Researcher: The target is a DUF3237 family protein from Burkholderiales: MIAPNEATSPFVPVLKPAGRIEVKVAPPMMLGELAGTERRLISILGGSVEVAGRVGQILPGGSDLQEVRADGTISLTARYAADFGDAGKLLIENTGLRREKRAGDDSRPEGGTPDGGPYFRGVLHFSAPPGALHWLNDSIFVSSGVREGGTVYLDIHQVC

The starting nanobody, numbered sequentially along its chain: QVQLVESGGGLVQAGGSLRLSCAASGFTSGKKVYYWYRQAPGKEREWVAAIDTGEGSTEYADSVKGRFTISRDNAKNTVYLQMNSLKPEDTAVYYCYVAGYDDYWGQGTQVTVSA

Predicted starting complex, target first:
């Protein structure tokens, strides 16, 4: 007896676990308001990236540019690099949304989050050198995040 | 529901001291970073100090290093800003802020430093 194949429709994306990122961040720098949107810049101080079975160290000099909408939703664009030693240096771009749980989120069509916490999701792109990390250039990744203290934690999945 | 309530502001002569408090309520357990910001009239809010409630590490803006000290009383769930050697340019509304699950700002407390 052959067990049923759990393959999904070709129109439904499949997500594979791909790793995790821990980003240490500085206090937000407030850049002022534009048209009801608060702008802020958050310097990235360091941290680690685990992907492709390897661990890299986040380099200083990256940043997360954020815009806080009037309804409290935060759009974010983070750009930074990580050093994987012999495997080279990886550029990372994460464009995402973060919002707190709102009244009625569980009854809305999109629902709440699986863990009942804030919504924190992003789209990740990598730019990797030739070699062991090169395949990261050929996929889109998504992230699920949480901020605890001065560190942002991201779980990364490959969109297949 | 999270609330942040600042207190301890007032009028003080240059060279004097004040201690601000930020009482937090409604937080669940977990590691947080508390920030003090200040806003002078006509200016953007600027960061002053930060404390990580888990590790206890502190950071300060260059303009206040050596004069201001941030601390926390875990039992009271309260963060303090001890401000010494105050200068007229320290005059501002001081805000307590927590980034994370909830981006909460307190309502602010006025600090006025007279020459």
């Amino acid at each position: 007896m052959i067990a049923p194949n759990e393959a999904t429709s070709p129109f439904v994306p499949v997500l594979k676990p791909a790793g995790r990122i821990e980003v240490k961040v500085a206090p937000p720098m407030m850049l002022g308001e534009l048209a009801g949107t608060e702008r802020r810049l958050i310097s990235i101080l360091g941290g680690s990236v685990e992907v492709a079975g390897r661990v890299g160290q986040i380099l200083p000099g990256g940043s997360d540019l954020q815009e806080v909408r009037a309804d409290g939703t935060i759009s974010l664009t983070a750009r930074y690099a990580a050093d994987f030693g012999d495997a080279g240096k990886l550029l990372i771009e994460n464009t995402g949304l973060r919002r707190e749980k709102r009244a009625g989120d569980d009854s809305r069509p999109e629902g709440g989050t699986p863990d009942g916490g804030p919504y924190f999701r992003g789209v990740l792109h990598f730019s990797a050198p030739p070699g062991a990390l090169h395949w990261l250039n050929d996929s889109i990744f998504v992230s699920s995040g949480v901020r605890e203290g001065g560190t942002v934690y991201l779980d990364i999945h490959q969109v297949c | 529901q999270v609330q942040l309530v600042e207190s301890g502001g007032g009028l003080v002569q240059a060279g004097g001291s004040l201690r601000l408090s930020c009482a937090a309520s409604g937080f669940t357990s977990g590691k947080k970073v508390y920030y003090w910001y200040r806003q002078a009239p006509g200016k953007e809010r600027e960061w002053v100090a930060a404390i990580d409630t888990g590790e206890g590490s502190t950071e300060y803006a260059d303009s206040v290093k050596g004069r201001f000290t941030i601390s926390r009383d875990n039992a009271k769930n309260t963060v303090y800003l001890q401000m010494n050697s105050l200068k007229p340019e320290d005059t501002a509304v001081y805000y307590c802020y927590v980034a994370g699950y909830d981006d909460y700002w307190g309502q602010g407390t006025q600090v006025t430093v007279s020459a």

Modeller: Every structure and outcome here is a computed prediction, with no laboratory measurement behind it.

Researcher: Is aspartate in place of the binder's Tyr97, in CDR3, a gain or a loss for binding?

Modeller: A predicted loss. The tyrosine rests against target Pro28 and hydrogen-bonds to target Arg40, while the variant has no reliable placement. Aspartate could pair with arginine, but apparently that cannot replace the ring.

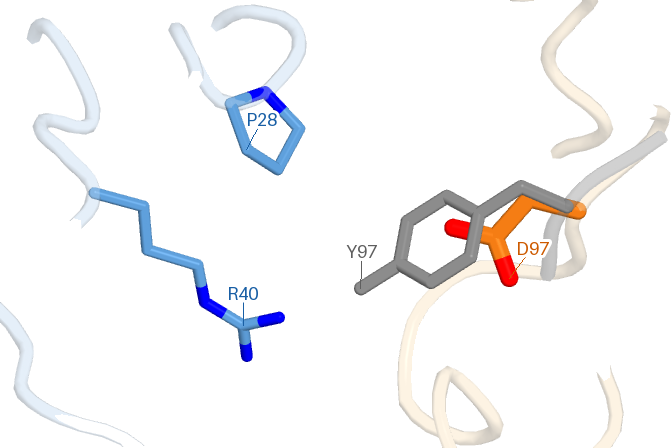
Aspartate in place of Tyr97, overlaid on the earlier pose near Pro28 and Arg40, with the old side chain gray, the new orange and target residues blue. Only one of the repeated predictions is pictured each time, with dashes for its possible hydrogen bonds; some don't hold up in repeat predictions, and the text doesn't count them.

Researcher: In which direction do tryptophan in place of CDR1's Tyr35 and tyrosine in place of CDR3's Ala99 push binding?

Modeller: Downward, in the prediction. Tyr35 lies against target Pro27 and Pro28 and hydrogen-bonds to target Arg147, which Ala99 also touches. The variant's position is uncertain. Crowding is plausible, though neither enlargement can be blamed separately.

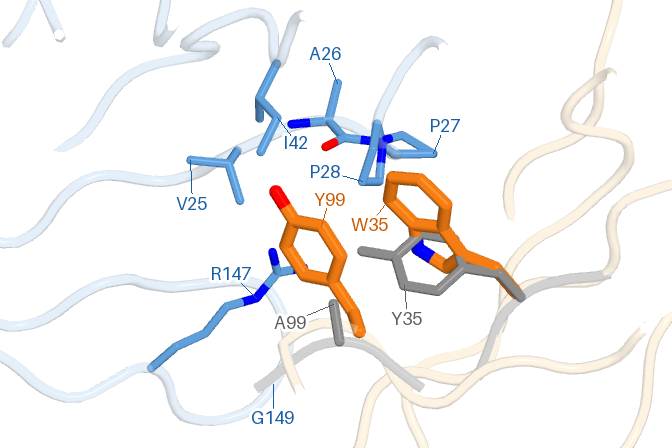
Tryptophan in place of Tyr35 and tyrosine in place of Ala99, overlaid on the earlier pose near target Pro27, Pro28 and Arg147.

Researcher: Tell me whether leucine in place of CDR3's Tyr101 affects binding.

Modeller: It seems to: predicted binding weakens. The tyrosine contacts target Pro118 and Val146, and with leucine no dependable arrangement emerges. Being hydrophobic is apparently not enough here.

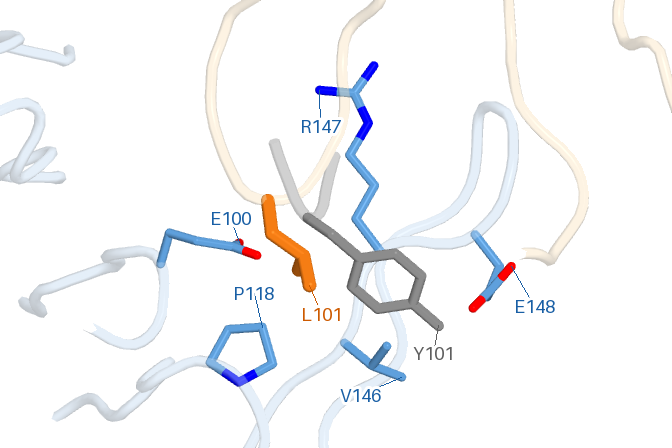
Leucine in place of Tyr101, near target Pro118 and Val146.

Researcher: Does phenylalanine in place of that same Tyr101 tend to improve or spoil binding?

Modeller: It tends to spoil modelled binding. A ring remains available for target Pro118 and Val146, yet the binder's placement becomes uncertain. The tyrosine shows no hydrogen bond, so its contacts don't explain the cost of removing the hydroxyl.

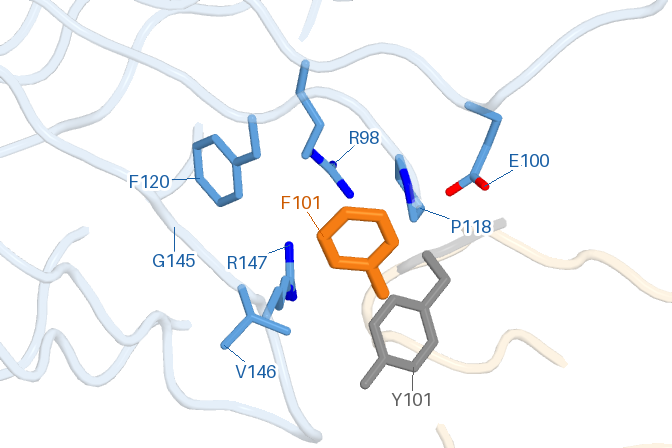
Phenylalanine in place of Tyr101, near target Pro118, Phe120 and Val146.

Researcher: Is tryptophan in place of CDR1's Val33, with leucine in place of Tyr101, a gain or a loss?

Modeller: A computed loss. Val33 touches target Gly149 in the reference, still the starting design, but this variant cannot be placed reliably. Leucine is unfavorable alone, so I can say only that tryptophan fails to rescue it.

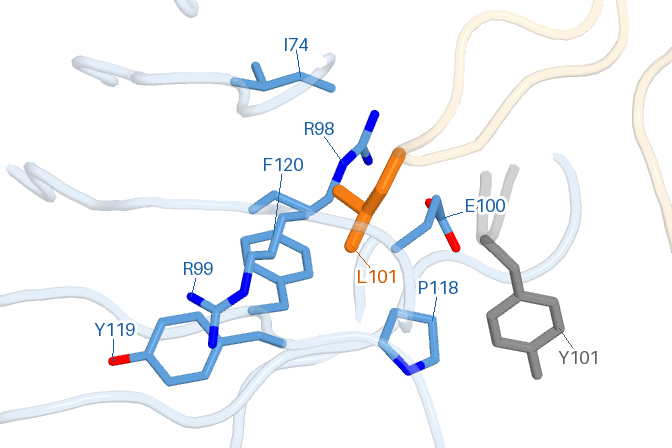
Leucine in place of Tyr101, overlaid on the earlier pose near target Arg98, Glu100 and Pro118.

Researcher: Which way does arginine in place of CDR3's Asp102 push binding?

Modeller: Upward, by prediction. The aspartate sits against target Glu100, putting two negative charges together. Arginine keeps the contact with the opposite charge, which probably relieves the repulsion. This variant becomes the reference.

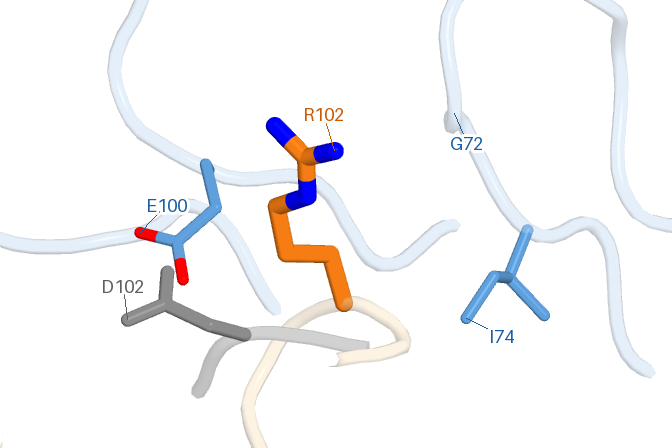
Arginine in place of Asp102, near target Gly72, Ile74 and Glu100.

Researcher: Tell me whether leucine in place of Gly100 and glutamine in place of Asp103, both in CDR3, affect binding.

Modeller: They seem to: predicted binding weakens sharply. The glycine's backbone hydrogen-bonds to target Arg98, and Asp103 forms a salt bridge with target Arg40. The variant has no trustworthy arrangement. Lost charge, added bulk or both could be responsible.

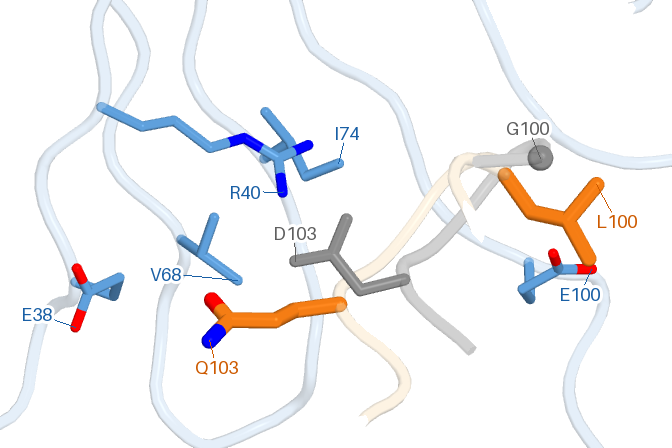
Leucine in place of Gly100 and glutamine in place of Asp103, near target Glu38, Arg40 and Ile74.

Researcher: Does glutamate in place of the binder's Gly100 tend to improve or spoil binding?

Modeller: It tends to improve computed binding. The backbone bond to target Arg98 persists, and binder Lys31 regains a backbone hydrogen bond with target Gly149. Glycine is evidently dispensable. An acid may suit the target's nearby arginines, though no new salt bridge appears. The glutamate joins Arg102 in the reference.

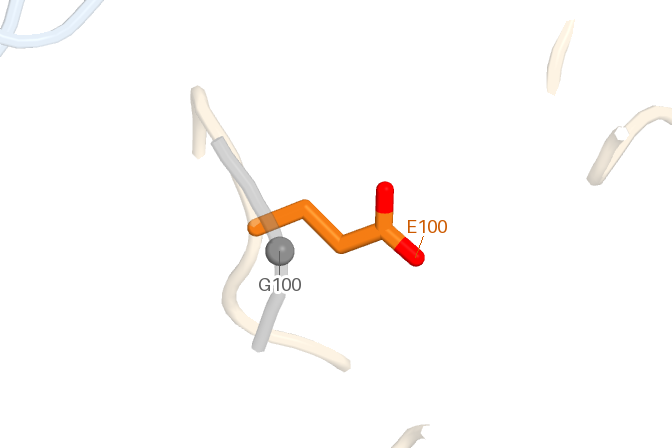
Glutamate in place of Gly100, with no target residue close enough to draw.

Researcher: Is aspartate in place of CDR3's Tyr104 a gain or a loss?

Modeller: A loss, as modelled. The tyrosine hydrogen-bonds to target Glu100, whereas aspartate, shorter and of the same charge as that partner, holds no steady contact. Binder Trp105 gains a hydrogen bond to target Glu38, but binder Lys31, Tyr97 and Arg102 lose contacts with target Gly149, Pro28 and Glu100, respectively.

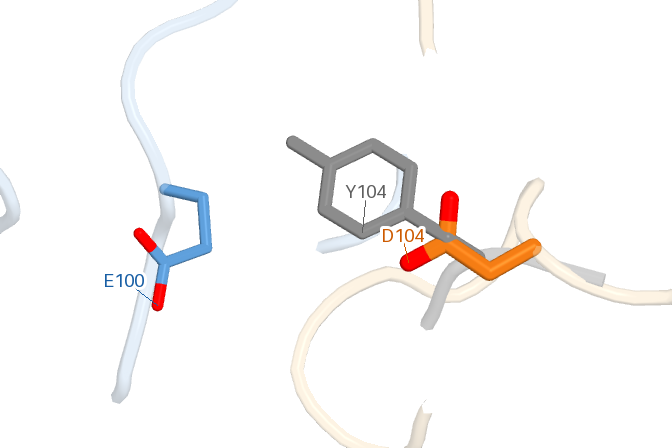
Aspartate in place of Tyr104, near target Glu100.

Researcher: In which direction does phenylalanine in place of the binder's Tyr35 push binding?

Modeller: Steeply downward, in the prediction. The ring that meets target Pro27 and Pro28 is retained, yet the binder can no longer be positioned with confidence. Only the hydroxyl is removed, suggesting that its hydrogen bond to target Arg147 is an anchor.

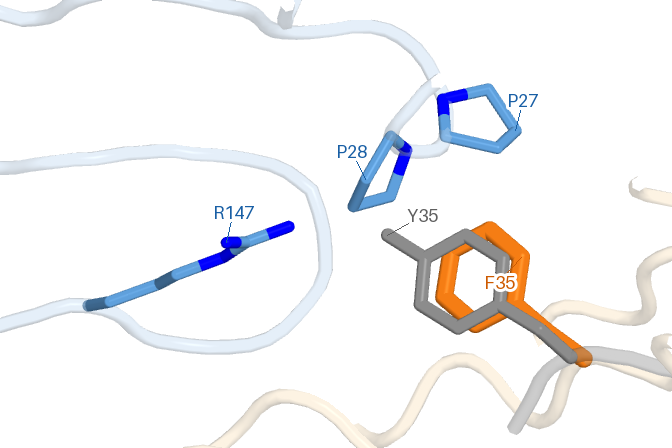
Phenylalanine in place of Tyr35, near target Pro27, Pro28 and Arg147.

Researcher: Tell me whether serine in place of the binder's Glu100 affects binding.

Modeller: It seems to: modelled binding weakens. Serine keeps the backbone bond to target Arg98, and binder Ala99 settles against target Arg147. However, binder Lys31 loses its bond to target Gly149, and binder Tyr97 leaves target Met30. Glutamate may help seat the surrounding loops, and it stays.

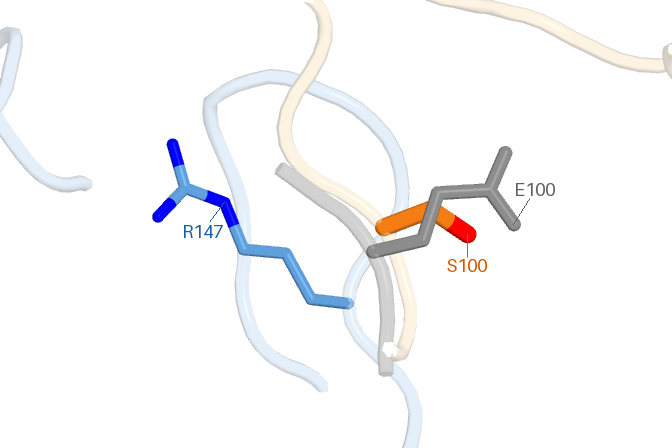
Serine in place of binder Glu100, near target Arg147.

Researcher: Do arginine in place of the binder's Val33 and asparagine in place of its Ala99 tend to improve or spoil binding?

Modeller: They tend to improve predicted binding. Arginine touches target Gly149 as valine does. Alanine only grazes target Arg147, whereas asparagine hydrogen-bonds to target Arg98. That may help offset contacts lost by binder Lys31, Tyr97 and Tyr104, but the credit cannot be divided. Both substitutions enter the reference.

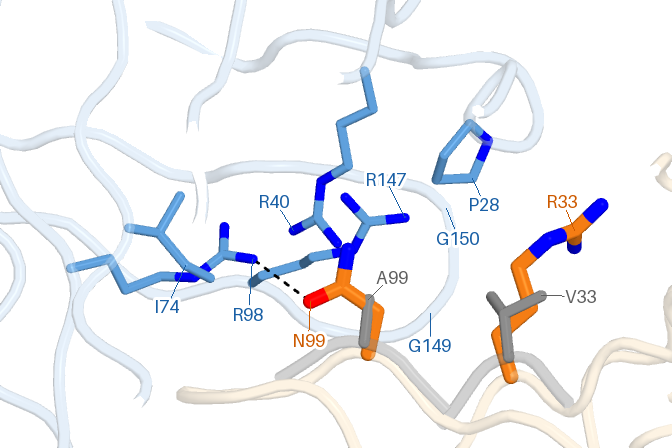
Arginine in place of Val33 and asparagine in place of Ala99, near target Arg98, Arg147 and Gly149.

Researcher: Is phenylalanine in place of the binder's Tyr104 a gain or a loss?

Modeller: Seemingly neither; the prediction is a wash. In this reference the tyrosine only brushes target Glu100, so its hydroxyl may contribute little. Phenylalanine makes no lasting contact, and binder Arg102 loses a salt bridge to that glutamate without evident cost. Tyrosine stays.

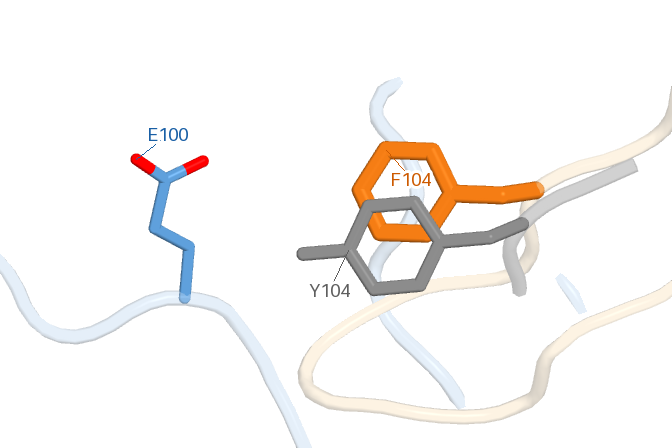
Phenylalanine in place of Tyr104, near target Glu100.

Researcher: Which way does tryptophan in place of the binder's Asn99 push binding?

Modeller: Far downward, as computed. Tryptophan trades the hydrogen bond to target Arg98 for contact with target Val25, Pro28 and Ile42, plus a backbone bond to target Arg147. Binder Tyr101 and Tyr104 change contacts, and binder Tyr35 comes off target Pro28. The large ring probably disturbs its neighbors more than its own packing repays.

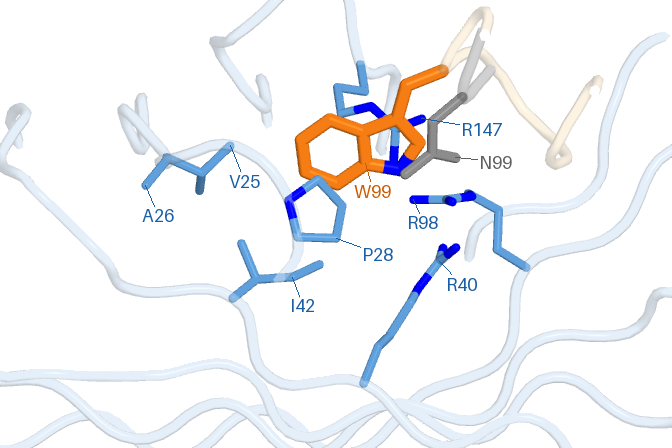
Tryptophan in place of Asn99, near target Val25, Pro28, Ile42 and Arg147.

Researcher: Tell me whether phenylalanine in place of the binder's Tyr35, with glutamate in place of its Asp103, affects binding.

Modeller: It seems to: predicted binding weakens greatly. The reference has Tyr35 bonded to target Arg147 and Asp103 paired with target Arg40, while the variant finds no convincing fit. Phenylalanine alone causes a large drop in an earlier reference, so the longer acid's effect remains unknown.

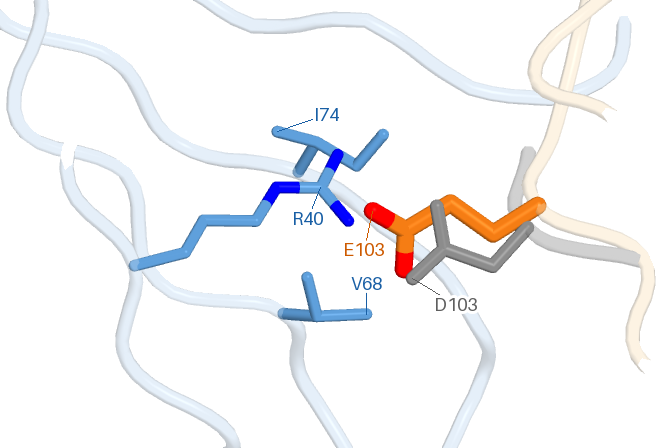
Glutamate in place of Asp103, overlaid on the earlier pose near target Arg40, Val68 and Ile74.

Researcher: Do phenylalanine in place of the binder's Tyr97 and isoleucine in place of its Tyr101 tend to improve or spoil binding?

Modeller: They improve modelled binding greatly, and both are kept. Phenylalanine stays against target Met30 but gives up the hydrogen bond to target Arg40. Isoleucine retains contact with target Glu100 and Pro118, reaches target Asp115 and adds a backbone bond to target Arg98. Binder Asn99 now bonds to that arginine through its backbone, and binder Thr28 gains hydrogen bonds to target Asp115. The loops may seat better, though neither substitution is isolated.

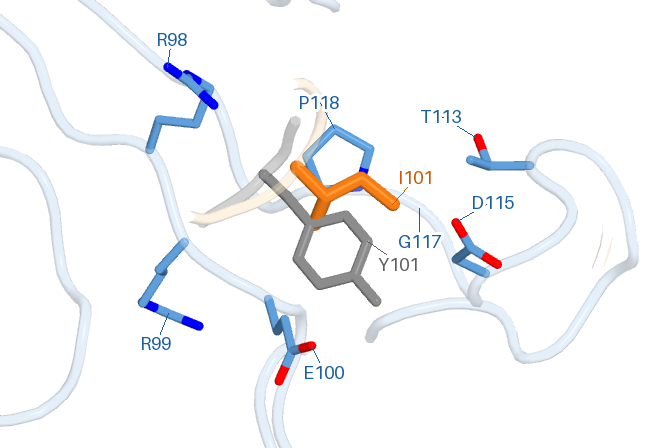
Isoleucine in place of Tyr101, near target Arg98, Glu100, Asp115 and Pro118.

Researcher: Which design comes out best overall?

Modeller: That last variant, with a confidently modelled interface and far better predicted binding than the start. It carries Arg33, Phe97, Asn99, Glu100, Ile101 and Arg102: QVQLVESGGGLVQAGGSLRLSCAASGFTSGKKRYYWYRQAPGKEREWVAAIDTGEGSTEYADSVKGRFTISRDNAKNTVYLQMNSLKPEDTAVYYCFVNEIRDYWGQGTQVTVSA

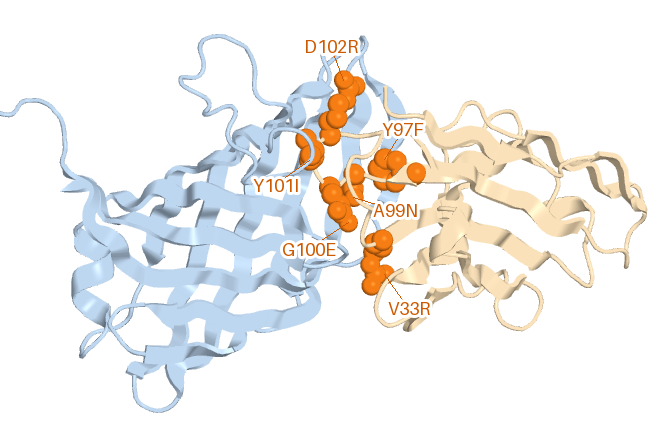
The whole final complex, with the target pale blue, the binder pale orange and side chains that differ from the start as orange spheres.

Researcher: What does this target want from a binder?

Modeller: The predictions favor aromatic cover over target Pro27, Pro28 and Met30, supplied by binder Tyr35, Phe97 and the framework's Tyr37, Trp47 and Trp105. Tyr35 also appears to need its hydroxyl for target Arg147.

In CDR3, they favor backbone hydrogen bonds from positions 99 to 101 to target Arg98, with glutamate at 100 and arginine at 102, the latter facing the target's Glu100. Binder Asp103 keeps its salt bridge to target Arg40, though it is never changed alone, and either tyrosine or phenylalanine serves at 104. Arg33 with a compact, polar Asn99, and Phe97 with Ile101, are supported only as pairs.

They disfavor phenylalanine at 35, tryptophan at 99, serine at 100 and aspartate at 97, 102 or 104. At 101, leucine and phenylalanine each fall short of tyrosine in the starting design, so not just any hydrophobic side chain will do.